Fitting a nanobody to a Paracoccus DUF2147 domain

The site on this DUF2147 domain-containing protein from Paracoccus posed a mixed chemical problem. A run of isoleucine, leucine and methionine offered an oily surface to cover, but nearby arginines and exposed backbone would need polar partners if buried with it. Every statement about binding here rests on computed structures and outcomes, with nothing measured.

Target sequence: MKLASLLFPLALIAAQPAFAADPLAGIWQTSPGRDGGFGHVQIKPCGAGLCGTVVRTFDASGKAVQASDLGAAILDQVQPTGGGGYGEGRIINPESGRSYTARLTLRGDQLDVGGCILMICRNAGTWQRVE

Starting nanobody: EVQLVESGGGLVQPGGSLRLSCAASGFTYNYYASAWFRQAPGKEREGVSGIIVKEGITYYADSVKGRFTISSDNAKNTVYLQMNSLRPEDTAVYYCAREEIPEKKEKKKDPPVYWGKGTLVTVSS

Computed backbone of the complex, before any changes:
């Protein structure tokens, strides 16, 4: 009685493509404030969405300074809405602590940043990708 | 005590006009958003129009653009919704809402949204 060689077909487990990090993730330079100062906001995944915090602050001449909003949460759990849009989370004004419903539009290396209150939306500026 | 009181609702024929008022009392800030919402029977409440009073920035739902106009009279602390070319589908209870915008960090949490009790608008032959 000869032992038959059982060749089991190797099941090809289709490797799911590695999903790229959300294009919003990275470091973004804010539009200048009234005093010409600006910051860098790091955006990264948090829970089911994306969060942004101030990781660097600069004066109008571009010199690194230690401004009071360093370390502040600016974006809280914003969600992709399709077409480069993000919403449903919060955007926080670091000076007042007031939050608004976030509305962001990613356009390549530019990010239109805004917030909404009672359905009325304002553009707060356009941020530029740093990293 | 803060209060929002809507008025100006009623029965009107299709094509008619009404002007709603939202009178505010007891509020201390002059920087705020105000909005009109409506809820028809068996439907979810929906946004109609809004204004950021100090800035004059407005919003209109697509279904009311060109027919409705929101405005304010800051001296009277009152927000208005002029409703023209009314249709039967505009029939609803209309609610005024207000959310204040503090200019300085006075609280760690956002101000609440304040609501009126509503005013009924009926558009019917």
């Amino acid at each position: 009685m000869k032992l038959a060689s059982l060749l089991f077909p190797l099941a090809l487990i289709a490797a799911q493509p590695a999903f790229a990090a959300d294009p919003l993730a990275g470091i973004w330079q804010t539009s200048p404030g009234r005093d010409g100062g600006f910051g860098h906001v790091q955006i990264k995944p948090c829970g089911a969405g994306l969060c942004g915090t101030v990781v660097r602050t600069f004066d109008a001449s571009g010199k690194a300074v230690q401004a009071s909003d360093l370390g502040a949460a600016i974006l809280d759990q914003v969600q992709p809405t399709g077409g480069g849009g993000y919403g449903e989370g919060r955007i926080i004004n670091p000076e007042s602590g007031r939050s608004y419903t976030a509305r962001l539009t990613l356009r390549g290396d530019q990010l239109d940043v805004g917030g909404c209150i009672l359905m009325i939306c304002r553009n707060a500026g356009t941020w530029q990708r740093v990293e | 005590e803060v209060q929002l009181v809507e008025s100006g609702g009623g029965l009107v024929q299709p094509g008619g006009s009404l002007r709603l008022s939202c009178a505010a009392s007891g509020f201390t800030y002059n920087y705020y958003a105000s909005a009109w919402f409506r809820q028809a029977p068996g439907k979810e409440r929906e946004g109609v129009s809004g204004i950021i009073v100090k800035e004059g920035i407005t919003y209109y739902a697509d279904s009311v653009k060109g027919r409705f106009t929101i405005s304010s009279d800051n001296a009277k602390n009152t927000v208005y919704l002029q409703m023209n070319s009314l249709r039967p589908e505009d029939t609803a209870v209309y609610y005024c809402a207000r959310e204040e915008i503090p200019e300085k960090k006075e609280k760690k949490k956002d101000p609440p949204v304040y609501w009126g009790k509503g005013t009924l608008v009926t558009v019917s032959s």

Numbering runs sequentially along each chain, with no antibody scheme, and all changes are in the nanobody. At the start, its CDR1, CDR2 and framework F37 gathered around target residues I117 to I120, while CDR3 reached across to target R90, R98 and S99.

The first step was G50W+I51R, at two CDR2 positions that only grazed target I120. The change seemed to do nothing for predicted binding and was dropped. In a different pose, W50 lay against target I117, I120 and R122, while R51 found no steady partner. Extra contact did not in itself make a better interface.

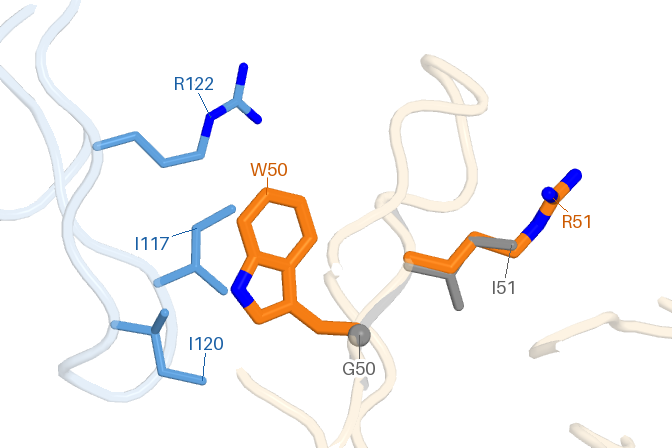
G50W+I51R near target I117, I120 and R122, with the old binder laid onto the new pose, old side chains gray, new ones orange and target residues blue. Each close-up shows one of several predicted models, with close polar atoms joined by dashes; some don't hold up in repeat predictions, and the text doesn't count them.

Y59G+A97R replaced a CDR2 tyrosine resting on target M119 and I120 and a CDR3 alanine just brushing target L118. The predicted effect was unfavorable. R97 reached L118, but G59 scarcely met its former partners, and binder A33, I52 and E99 each lost a contact with the oily stretch. Trading an aromatic cover for a charge beside leucine probably suited it poorly.

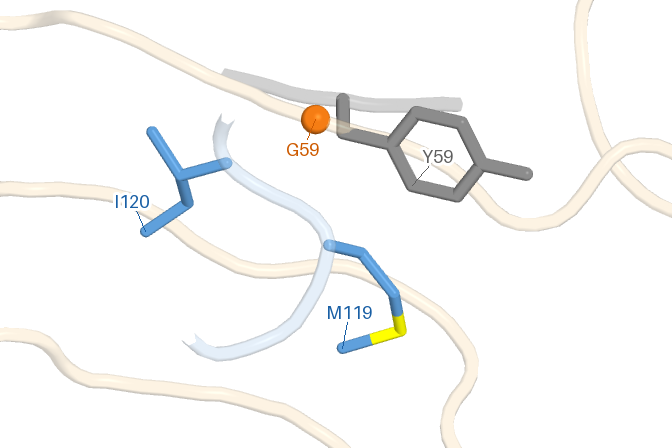
Y59G with target M119 and I120.

Y59V+P102H changed the same tyrosine, along with a CDR3 proline at the fringe of target S96 and R98. Predicted affinity stayed about as it was, so the starting sequence remained the working design. V59 still covered M119 and I120, and H102 only skimmed R98, though a few contacts elsewhere lapsed. A modest hydrophobic side chain may be enough at 59.

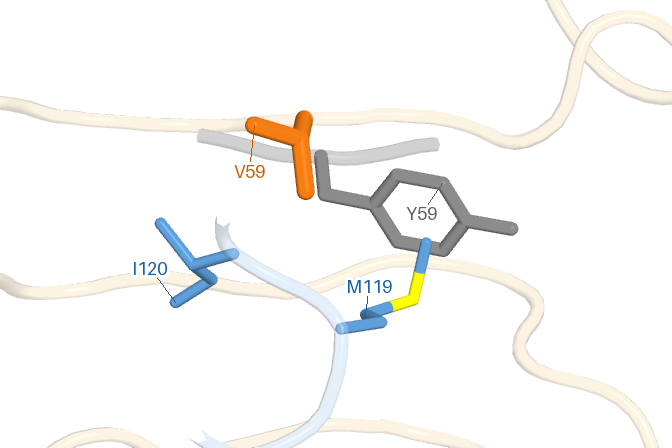
Y59V with target M119 and I120.

A33P+E100R altered a CDR1 alanine seated on target I117 and L118 and a CDR3 glutamate in slight contact with target R98. The variant's predicted binding trailed the working design's by a wide margin. No reliable pose emerged, leaving no contacts to interpret. Proline could have distorted the backbone, or the new arginine could have repelled R98.

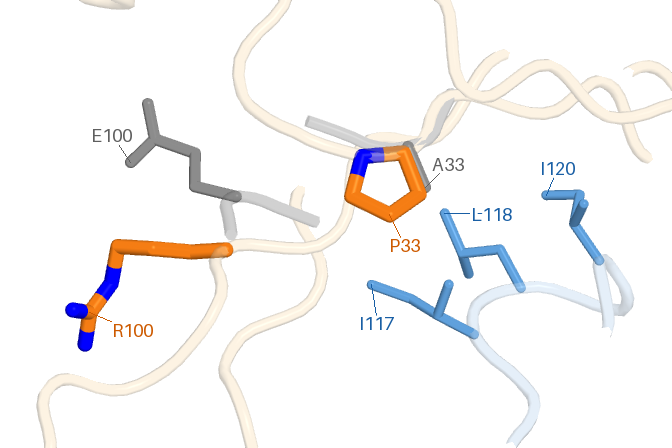
A33P+E100R near target I117, L118 and I120, with the variant laid onto the earlier design's pose.

E103T+V113I involved two CDR3 residues, a glutamate grazing target S96 and a valine against target L118. This change seemed to help in the prediction, and it became the working design. The pose shifted, with T103 settling on target R98 and I113 staying on L118. Binder Y29 and Y31 also engaged R98, Y31 giving up its hydrogen bond to target R122. A compact polar side chain and a larger hydrophobic one plausibly seated the loop better, though their shares cannot be separated.

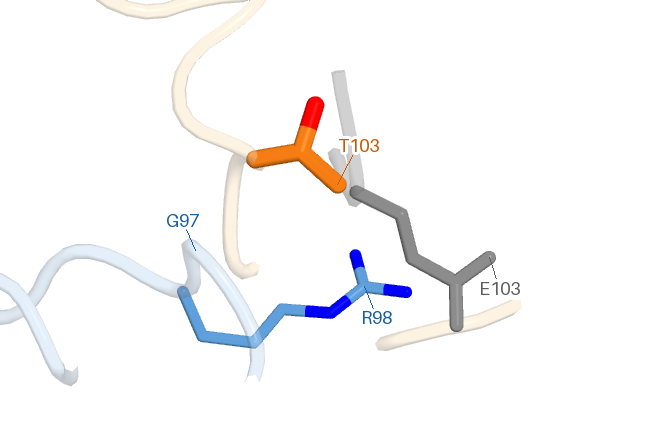
E103T with target G97 and R98, the old binder laid onto the new pose.

In A33I+P102Y, the alanine had been touching target I117, and the proline now shared a backbone hydrogen bond with target S99. The predicted effect was strongly unfavorable. The complex could not be modelled with confidence. Isoleucine may have crowded position 33, but the tyrosine could not be cleared of blame.

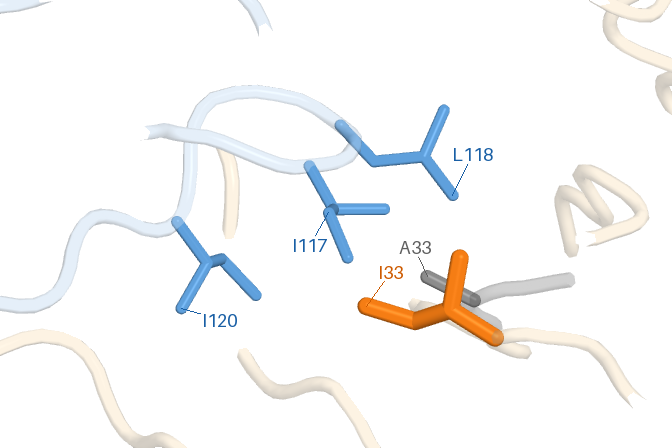
A33I with target I117, L118 and I120.

P102F+D110K replaced that proline again, together with a CDR3 aspartate salt-bridged to target R90. Predicted affinity improved, and both changes were carried forward. F102 kept the backbone bond to S99, K110 lay against R90, and binder K104 gained contact with target I92. The contacts do not readily explain this gain, but the salt bridge was evidently dispensable.

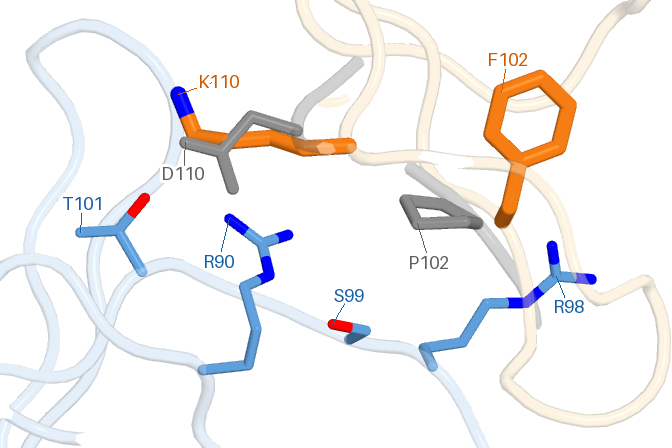
P102F+D110K with target R90, R98, S99 and T101.

E99L+F102L removed a CDR3 glutamate lying on target I117 and L118 and the phenylalanine bonded through its backbone to target S99. Modelled binding fell behind that of the working design. Both leucines preserved those contacts, and binder E55 gained one with target Y100, so the cause was unclear. Matching an oily surface with leucine had been no guarantee of improvement.

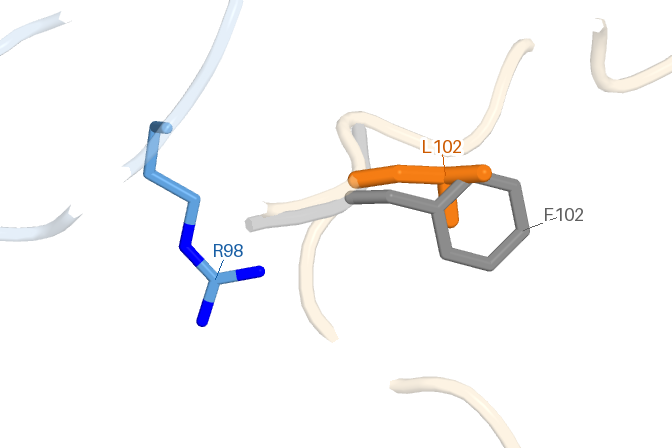
F102L with target R98.

S34Y+T103Q changed a CDR1 serine at the margin of target L118 and the threonine on target G97 and R98. It seemed to make little difference to predicted binding and was not kept. Y34 stayed marginal, while Q103 retained both contacts and hydrogen-bonded to the backbone of target S96. Glutamine thus appeared a workable polar alternative at 103.

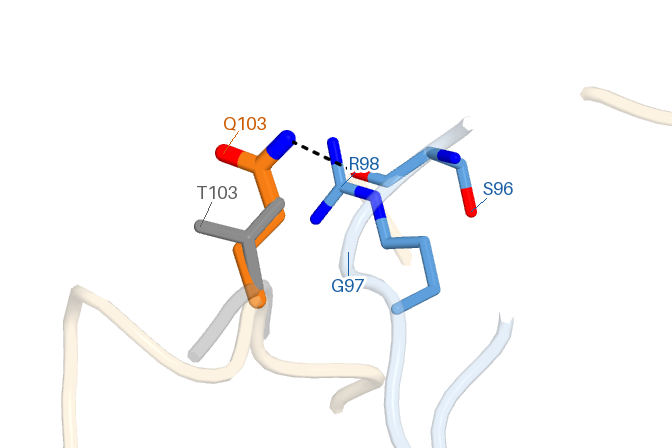
T103Q with target S96, G97 and R98.

A33V+T103W enlarged the alanine on target I117 and that same threonine on target G97 and R98. The computed effect on binding was severely unfavorable. V33 spread onto target L118 and I120, but W103 made only glancing contacts, and binder I52 lost I117. Valine may have displaced its neighbors, or tryptophan may have been too bulky for a spot that accepted threonine and glutamine.

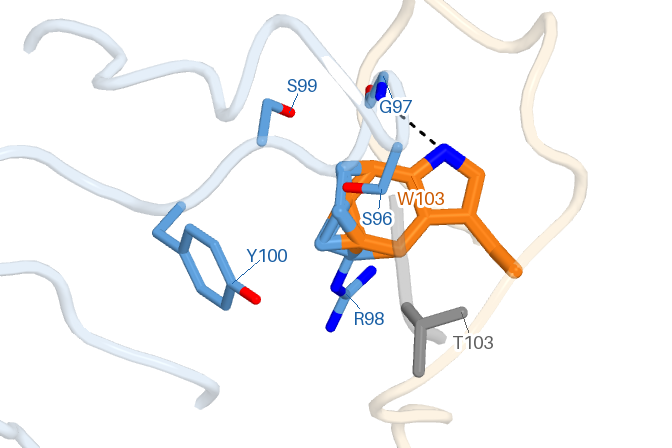
T103W with target S96 through Y100, the old binder laid onto the new pose.

E55D+I101V shortened a CDR2 glutamate that grazed target Y100 and a CDR3 isoleucine that lay on target R98, Y100 and I117, with a backbone hydrogen bond to R98. Predicted affinity rose, making this the working design. D55 only brushed target R122, and V101 kept its packing on R98 and Y100. Binder Y31 took over from Y29 in bonding to R98, while binder E99 and T103 gained hydrogen bonds to the backbone of target L118 and S96. The trimming perhaps let the loops settle closer, although binder K104 lost a salt bridge to target D76.

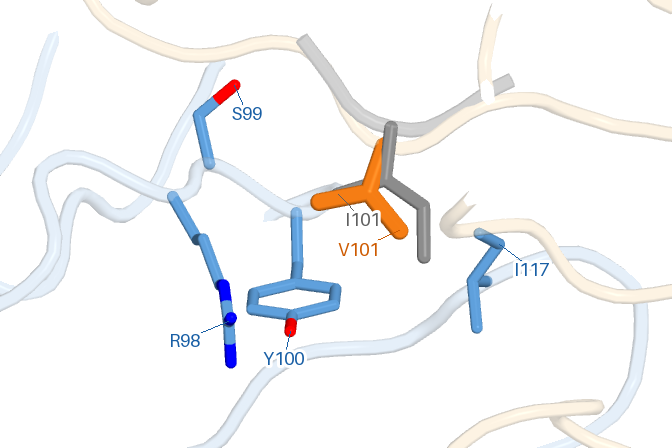
I101V with target R98, S99, Y100 and I117.

R98Y+K110R exchanged two peripheral CDR3 residues, the binder's own R98 near target L118 and the lysine, by now only skimming target R90. Predicted binding resembled that of the working design, which stayed in place. Y98 remained peripheral, and R110 hydrogen-bonded to the backbone of target E88. Such a bond at the rim may gain little over one with water.

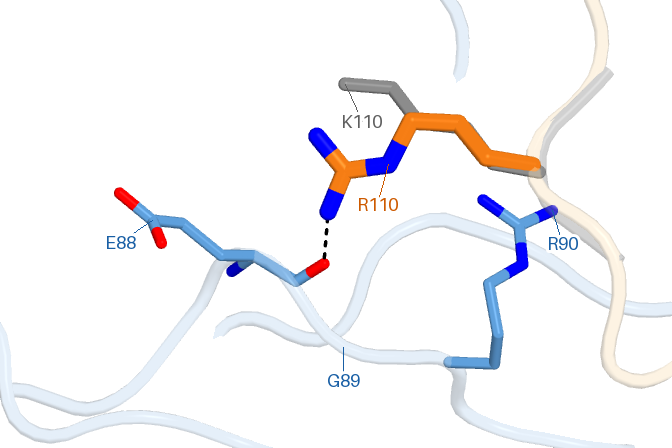
K110R with target E88, G89 and R90.

S34M+F102L revisited the serine near target L118 and the phenylalanine bonded to target S99. In the prediction, the change seemed to hurt badly. M34 remained marginal and L102 kept the backbone bond, but the pose shifted, pulling binder Y31 off target R98 and binder F37 off target M119. F102L had now appeared in two losing pairs, hinting that the ring supports the loop's shape.

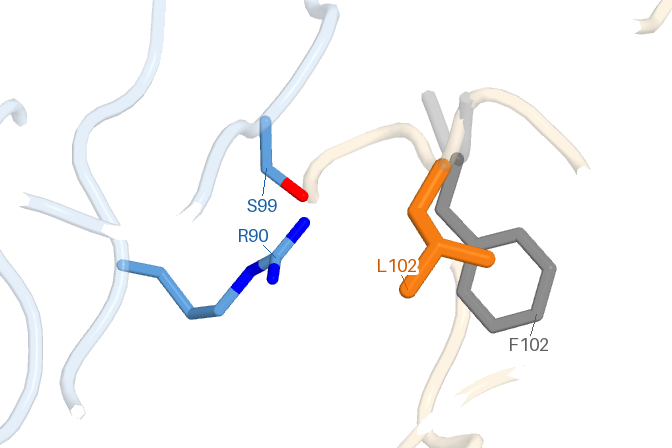
F102L with target R90 and S99.

A33S+P111A replaced the alanine on target I117 and a CDR3 proline in light contact with target R90. The predicted effect was markedly unfavorable. S33 still met I117, A111 had no steady partner, and binder T103 lost its hydrogen bonds to the backbone of target S96 and G97. A hydroxyl may sit poorly against isoleucine, or losing proline may have loosened CDR3.

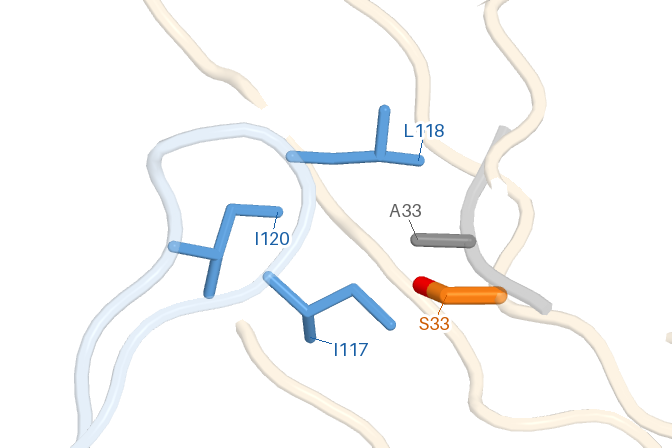
A33S with target I117, L118 and I120.

S34L+P111D again changed the serine near target L118 and the proline near target R90. Predicted affinity weakened greatly. L34 stayed marginal, and D111 only grazed target R90 and S99, forming no salt bridge. Binder F102 and T103 lost their bonds to the backbone of target S99 and S96, again suggesting that proline braces the loop. Bulk at 34 was a less convincing explanation, since tyrosine had been tolerated there.

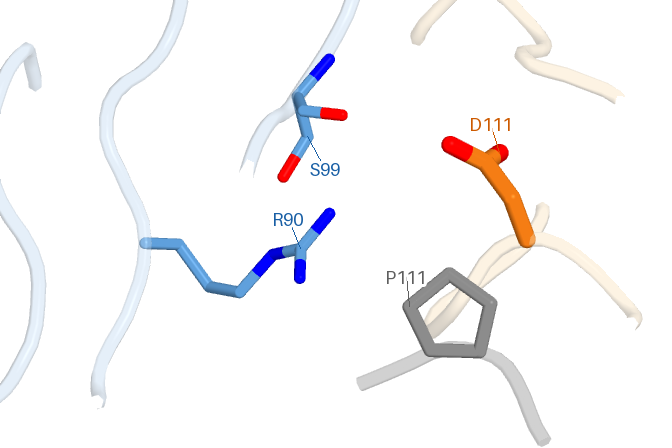
P111D with target R90 and S99.

The best design overall therefore combined E103T+V113I, P102F+D110K and E55D+I101V. Its modelled interface was confident, and its predicted binding far surpassed that of the starting nanobody.

Final nanobody: EVQLVESGGGLVQPGGSLRLSCAASGFTYNYYASAWFRQAPGKEREGVSGIIVKDGITYYADSVKGRFTISSDNAKNTVYLQMNSLRPEDTAVYYCAREEVFTKKEKKKKPPIYWGKGTLVTVSS

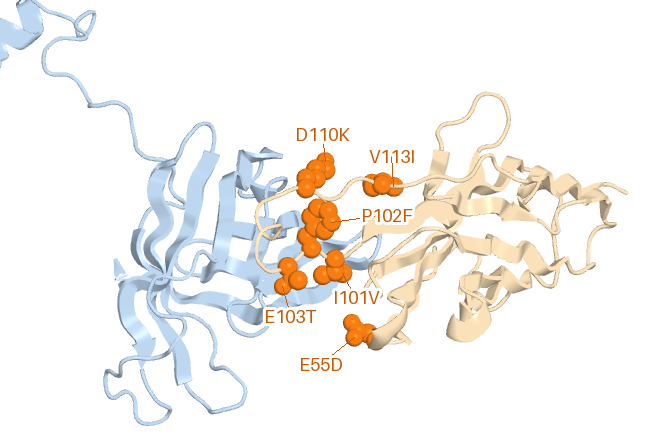
The whole final complex, target pale blue and binder pale orange, with side chains that differ from the start shown as orange spheres.

For this target, the predictions favor a close, mostly hydrophobic cover over I117 to I120, supplied by binder A33, A35, F37, I52, Y59 (or perhaps valine) and I113, with E99 hydrogen-bonding to the backbone of target L118. Along target S96 to Y100, they favor binder Y31 and a compact V101 against R98, F102 pairing backbones with S99, and a polar threonine or glutamine at 103. An acid at 110 was not required.

They argue against replacing binder A33, since proline, isoleucine, valine and serine all accompanied large predicted losses, and against losing P111. Glycine at 59, leucine at 34, 99 or 102, methionine at 34 and tryptophan at 103 also look unpromising. Because every change came paired with another, these preferences remain inferences.